# Editing a nanobody against a DUF2489 protein

The target is a DUF2489 domain-containing protein from Paraburkholderia saeva, possibly a single domain of the full protein. Its binding site is mostly helical, with a hydrophobic patch bordered by charged side chains and loops. All structures and outcomes here are computed predictions, not assay results.

Target sequence: MSEEIAVPEGIKNKALWRKHCRKIHARAKDLVEGRLGIIEAARVICLLAIWTRVENEPVFQVFGAIDRETCYLPVGAVRAHWTPEALTREDVVIHASEIRWRNQAIAAAATLVEQYKWAGR

Starting nanobody: QVQLVESGGGLVQAGGSLRLSCAASGYTFSISKMGWFRQAPGKEREGVAAMNARGDVTLYADSVKGRFTISRDKGKNTVYLQMDSLKPEDTATYYCAAYVSGRSIFGDLQWGQGTQVTVSS

A model of the two together, with the target as the first chain:
Amino acid sequence: MSEEIAVPEGIKNKALWRKHCRKIHARAKDLVEGRLGIIEAARVICLLAIWTRVENEPVFQVFGAIDRETCYLPVGAVRAHWTPEALTREDVVIHASEIRWRNQAIAAAATLVEQYKWAGR
Amino acid sequence: QVQLVESGGGLVQAGGSLRLSCAASGYTFSISKMGWFRQAPGKEREGVAAMNARGDVTLYADSVKGRFTISRDKGKNTVYLQMDSLKPEDTATYYCAAYVSGRSIFGDLQWGQGTQVTVSS
Repeated sequence: MSEEIAVPEGIKNKALWRKHCRKIHARAKDLVEGRLGIIEAARVICLLAIWTRVENEPVFQVFGAIDRETCYLPVGAVRAHWTPEALTREDVVIHASEIRWRNQAIAAAATLVEQYKWAGR
Repeated sequence: QVQLVESGGGLVQAGGSLRLSCAASGYTFSISKMGWFRQAPGKEREGVAAMNARGDVTLYADSVKGRFTISRDKGKNTVYLQMDSLKPEDTATYYCAAYVSGRSIFGDLQWGQGTQVTVSS
């Protein structure tokens, strides 16, 4: 049974911090279960990590590295505003990046699901 | 190097609106994430709103959700904070922040000089 992690030093609003931890758990679970793409997951998990002050932990650094490489790629809802010709070109890069990061991203997300299980209850 | 310049602060009556701008210049291709923080006298600096490089993922402090909107200029490295329904407790120095390529995977945090927002009752 996972234990709640210690609230980081300097966090005043503990309820908000716990809410963001709940989102970390939910997004990591979405990635493991295939509801969220690797690049999209990295984007949201990185912002949550910054606001919960865990960005320096190794498991979050995996998502940091993915986001650093892929932050400009058109994934998710923004794709609706791109021409099909542009998406065809970008999808080559997107698919290559997802293949390259898949094993590390899924392993990191599975770790977060376990570590943050307390927040999901 | 990246330079961040805030503008748009000022004095406004409660219930009013302001729009803050943060223009980034220099090696702006190195920016991965941008956001707004604020600090009132005697209080710790707190996050207000953040977005990833594409602008497709946003995060808000609960105290401003529904009243503040972070957005970006499609063709420029400018981030905005639309502040509506302002309250006296929103009075603070508002800082633009950007994570830029550096030693850390998440990037190095760069700050603007800040712009004062004062909300009178």

Numbering runs sequentially along each chain, without an antibody scheme. At the start, the binder's CDR2 lies against target L47, L48 and W51 and reaches C71 and Y72. CDR3 covers target I50 and the helix around G64, while binder K33 in CDR1 pairs with target D67. Each step edits the running best and is compared with it.

## Step 1: G102S

Binder G102, in CDR3, has no steady contact with the target. With serine, computed binding goes up, and G102S is carried forward.

Serine only grazes target R68. Elsewhere, binder E44 gains hydrogen bonds to the backbone of target K12 and N13, binder V57 trades target L47 for R43, and binder K65 moves away from the like-charged target K19. Serine may restrict the loop and subtly shift the pose.

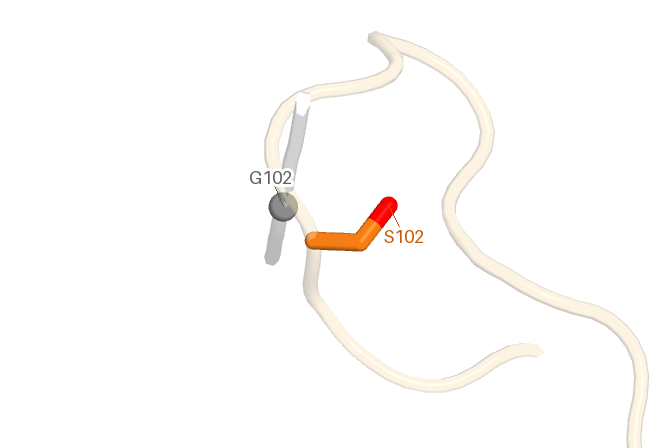
G102S, with no target residue near enough to draw; close-ups show the old side chain in gray, the new in orange and target residues in blue. The close-ups each come from a single predicted structure, whose polar contacts are dashed; the text counts only contacts that most of the models share.

## Step 2: F106P

Binder F106, in CDR3, rests against target C46, A49, I50, E55, Q61 and G64. Proline is computed to be strongly unfavorable.

The variant has no reliable predicted placement. Proline removes a broad aromatic surface and constrains the backbone, and either could be responsible.

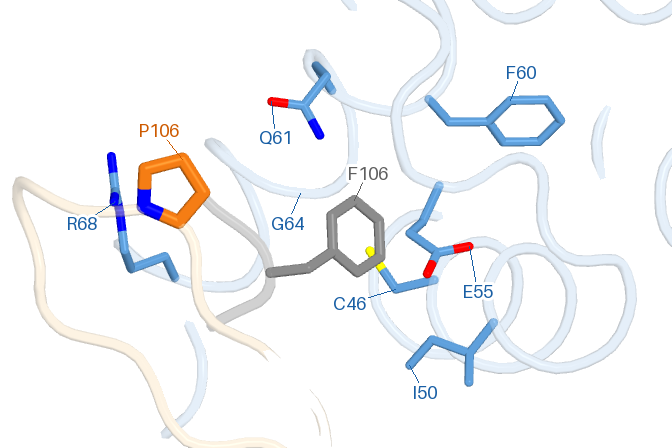
F106P laid onto the earlier design's pose, with target C46, I50, F60 and G64.

## Step 3: F106M

Methionine now replaces the same binder ring, which lies between target I50 and G64. Computed binding goes down sharply.

Again, no convincing complex emerges. Methionine is hydrophobic but flexible, so hydrophobicity alone seems insufficient here.

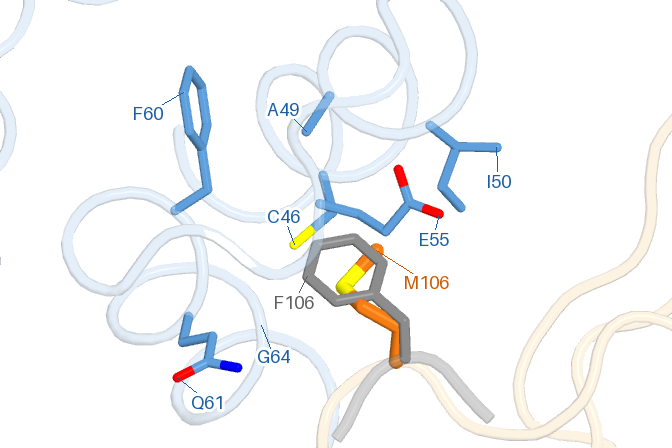
F106M, with target C46, A49, I50, F60 and G64.

## Step 4: V57F

Binder V57, in CDR2, contacts target R43 and V44. Phenylalanine leaves computed binding about level, and valine stays.

The ring keeps target R43 and exchanges V44 for E40. There appears to be room for bulk, but no reward for it.

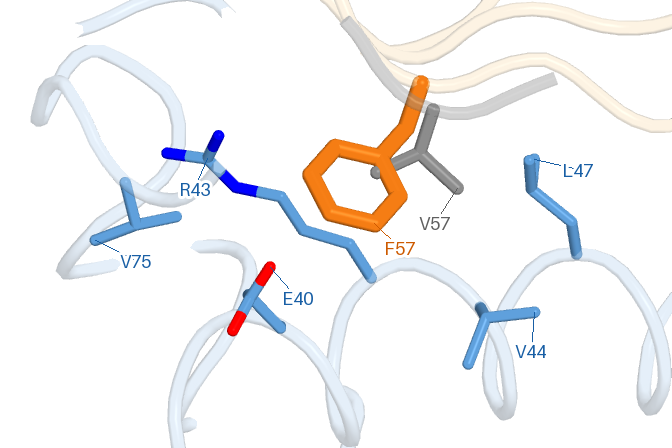
V57F, with target E40, R43, V44 and L47.

## Step 5: I105F

Binder I105, in CDR3, lies along target Q61, G64, A65 and R68. The change to phenylalanine is computed to be very unfavorable.

The ring still meets target Q61, G64 and A65, losing only R68. That hardly explains so large a drop, though a flat ring may fit this helix face less well than isoleucine.

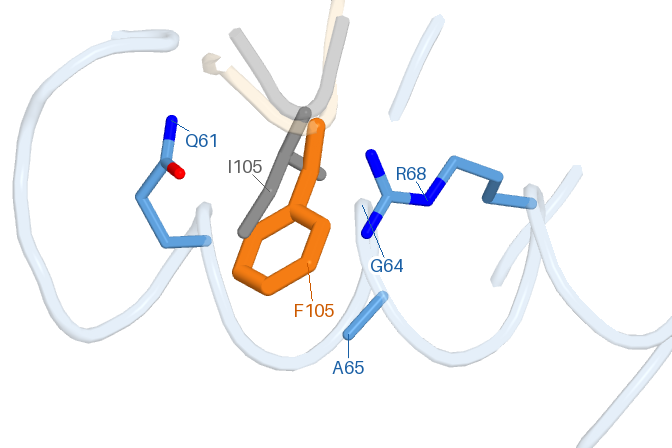
I105F, with target Q61, G64, A65 and R68.

## Step 6: R103Y

Binder R103, in CDR3, only brushes target R68. Computed binding is essentially unchanged with tyrosine, and the edit is not kept.

Tyrosine makes the same faint contact. Removing a positive charge near the target arginine brings no evident gain, probably because this position is peripheral.

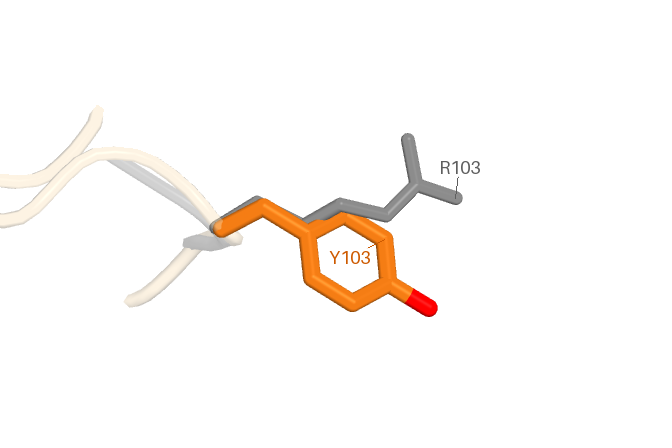
R103Y, with no target residue close enough to draw.

## Step 7: V57T

Threonine takes the place of binder V57, which sits against target R43 and V44. The edit is computed to be favorable and joins G102S in the running best.

The contacts stay the same, so they do not explain the gain. Threonine keeps valine's branched shape and adds a hydroxyl, which may suit the polar surroundings of target R43.

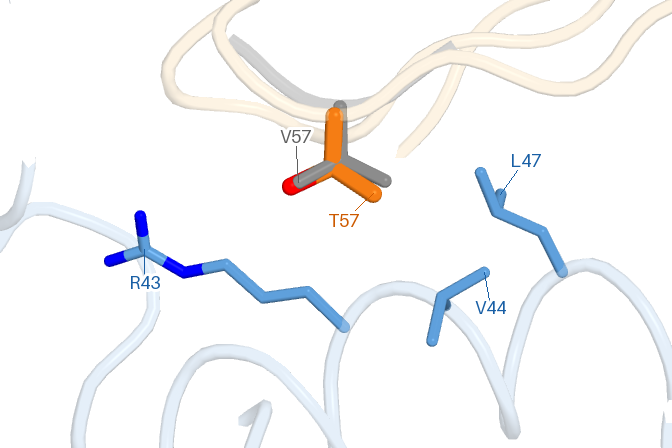
V57T, with target R43, V44 and L47.

## Step 8: S32Q

Binder S32, in CDR1, makes no consistent target contact. Glutamine is computed to be about neutral, so serine remains.

The longer side chain just reaches target R68, and the backbone of binder S104 gains a hydrogen bond to that arginine. Such exposed polar contacts may add little, since water offers similar ones.

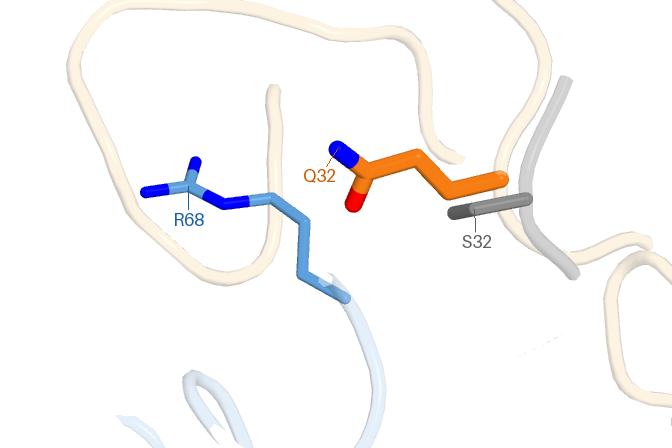
S32Q, with target R68.

## Step 9: K33Y

Binder K33 lies against target L47 and I50 and forms a salt bridge with D67. With tyrosine, computed binding falls steeply.

Tyrosine keeps the hydrophobic contacts and adds target C46, but offers D67 only a hydrogen bond. Binder F37, T57 and F106 lose contact with target W51, V44 and A49, respectively. Both the missing charge and the added bulk probably matter.

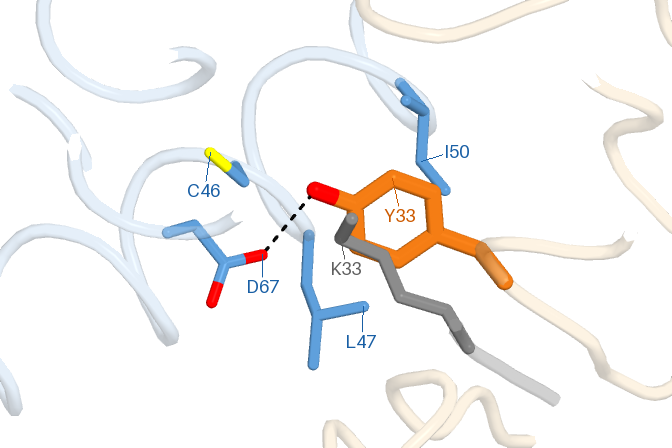
K33Y, with target C46, L47, I50 and D67.

## Step 10: F106P

Proline is tried again, now with V57T present and binder F106 touching target C46, A49, I50, E55, F60, Q61 and G64. Computed binding goes down.

This time a pose is predicted, but proline only skims target Q61 and R68. Binder L109 picks up target I50, while binder I105 loses target G64. The rearrangement apparently cannot make up for the missing ring.

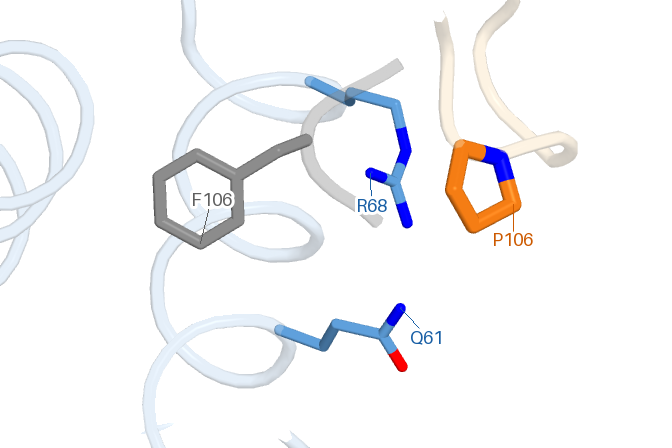
F106P, with the old binder laid onto the new pose and target Q61 and R68 drawn.

## Step 11: R at position 106, F106R

Arginine replaces binder F106, whose largely nonpolar neighbors on the target are joined by the acidic E55. This is computed to be highly unfavorable.

No dependable binding arrangement is found. Although arginine could in principle pair with target E55, its charge likely suits the rest of this pocket poorly.

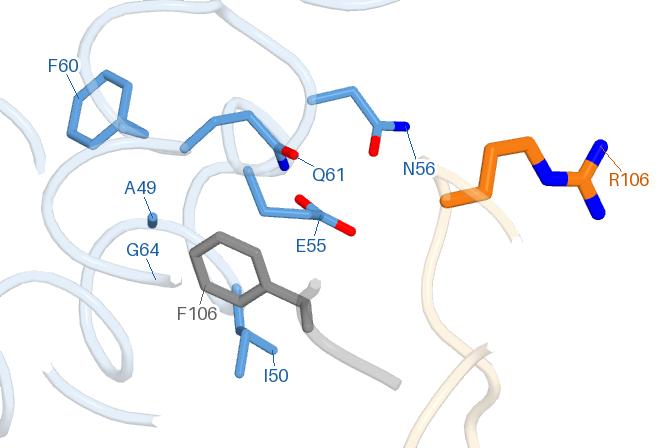
F106R laid onto the earlier design's pose, with target A49, I50, E55 and F60.

## Step 12: L59F

Binder L59, in CDR2, nestles against target L47, L48 and W51. Phenylalanine brings a large drop in computed binding.

The variant cannot be placed on the target with confidence. Both side chains are hydrophobic, so the likely problem is a ring too large for a space that leucine already fills.

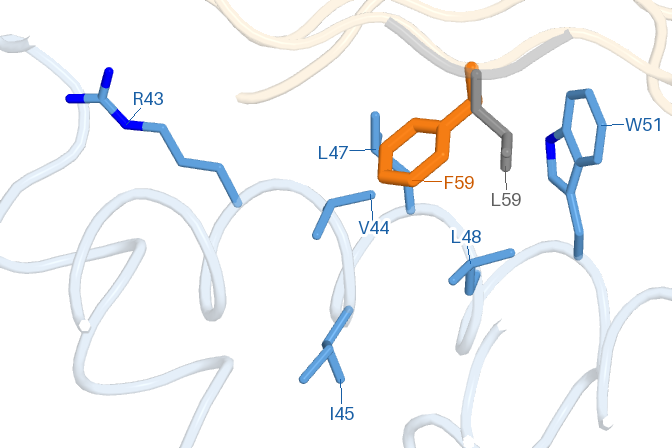
L59F laid onto the earlier design's pose, with target L47, L48 and W51.

## Step 13: I105L

Binder I105 now contacts target Q61, G64 and A65. Its isomer leucine is computed to be unfavorable.

Leucine gives up target G64 for R68, and binder F37 and F106 lose target W51 and A49, respectively. Together with I105F, this suggests that isoleucine's branch close to the backbone suits the helix surface.

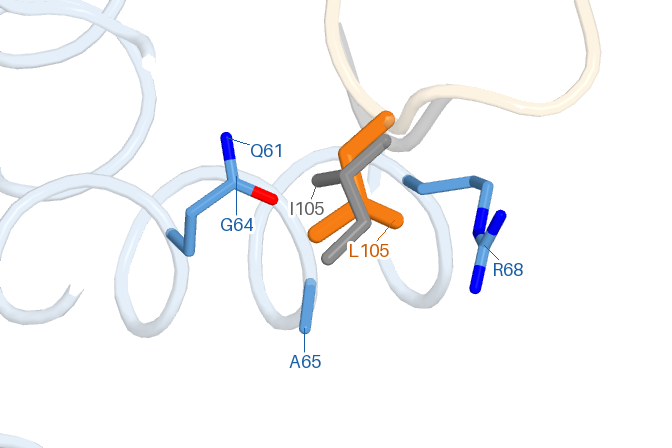
I105L, with target Q61, G64, A65 and R68.

## Step 14: R54G

Binder R54, in CDR2, leans on target Y72 and hydrogen-bonds to its backbone. Computed binding goes up with glycine, and R54G enters the running best.

Glycine has only faint contact with target C71 and Y72, while binder D56 now sits against target R43 as well as pairing with its charge. Glycine may let the CDR2 turn settle more comfortably, outweighing the lost hydrogen bond.

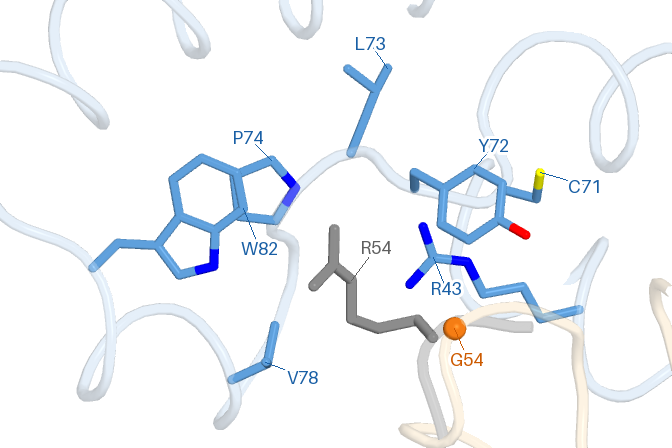
R54G, with target R43, C71 and Y72.

## Step 15: F106I

In the current running best, binder F106 touches target C46, I50, E55 and G64. Isoleucine sends computed binding far down.

It retains only a glancing contact with target E55, and binder A50 loses target L47. Like methionine, this nonpolar side chain seems unable to stand in for the ring.

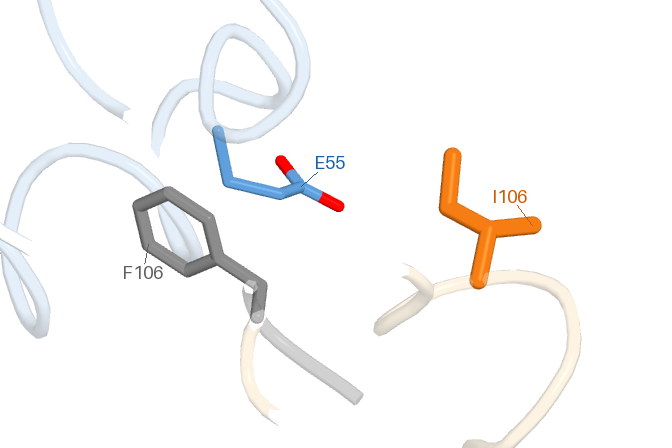
F106I, with the old binder laid onto the new pose and target E55 drawn.

## Step 16: A50L

Binder A50, in CDR2, sits against target L47 and W51. Leucine is computed to be unfavorable, so alanine stays.

Leucine adds target I50, and binder T57 gains target L47. However, binder F37 loses target W51, and binder E44 loses its contact and hydrogen bond with target N13. The extra bulk may push the framework away.

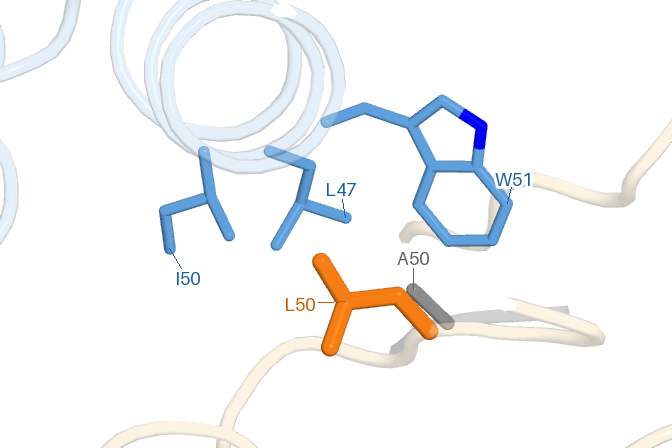
A50L, with target L47, I50 and W51.

## The resulting design

The overall best is R54G+V57T+G102S. Its computed binding is far better than that of the starting nanobody, and its interface is predicted with confidence.

Final nanobody: QVQLVESGGGLVQAGGSLRLSCAASGYTFSISKMGWFRQAPGKEREGVAAMNAGGDTTLYADSVKGRFTISRDKGKNTVYLQMDSLKPEDTATYYCAAYVSSRSIFGDLQWGQGTQVTVSS

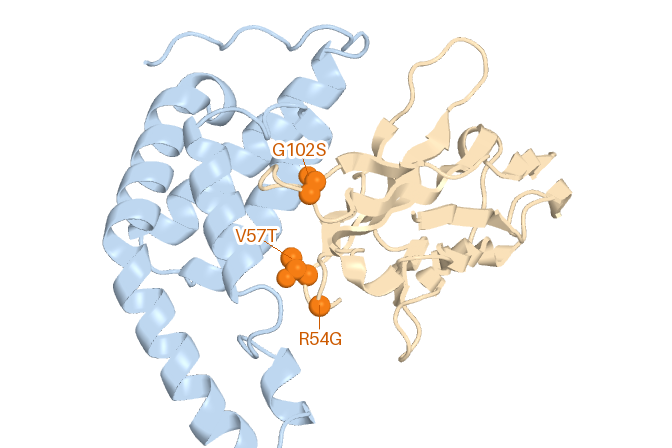
The final complex, with the target in pale blue, the binder in pale orange and side chains that differ from the start as orange spheres.

## What this target wants from a binder

The predictions favor a closely fitted hydrophobic core. Binder F106 supplies an aromatic ring near target C46, I50 and G64, and I105 lays a branched side chain along the helix at target Q61, G64 and A65. Binder L59 and the small A50 meet target L47 and W51, while K33 combines nonpolar contact with a positive charge for target D67. Binder F37, Y99, D56 and E44 also contribute predicted contacts, but remain untested by edits.

Around that core, the predictions favor small residues in the binder: glycine at 54, threonine at 57 and serine at 102. Larger side chains at 32 and 57, or tyrosine at 103, bring no computed benefit. The changes to avoid are added bulk at 50 or 59, a reshaped side chain at 105, tyrosine in place of the charged K33, and loss of the aromatic ring at 106.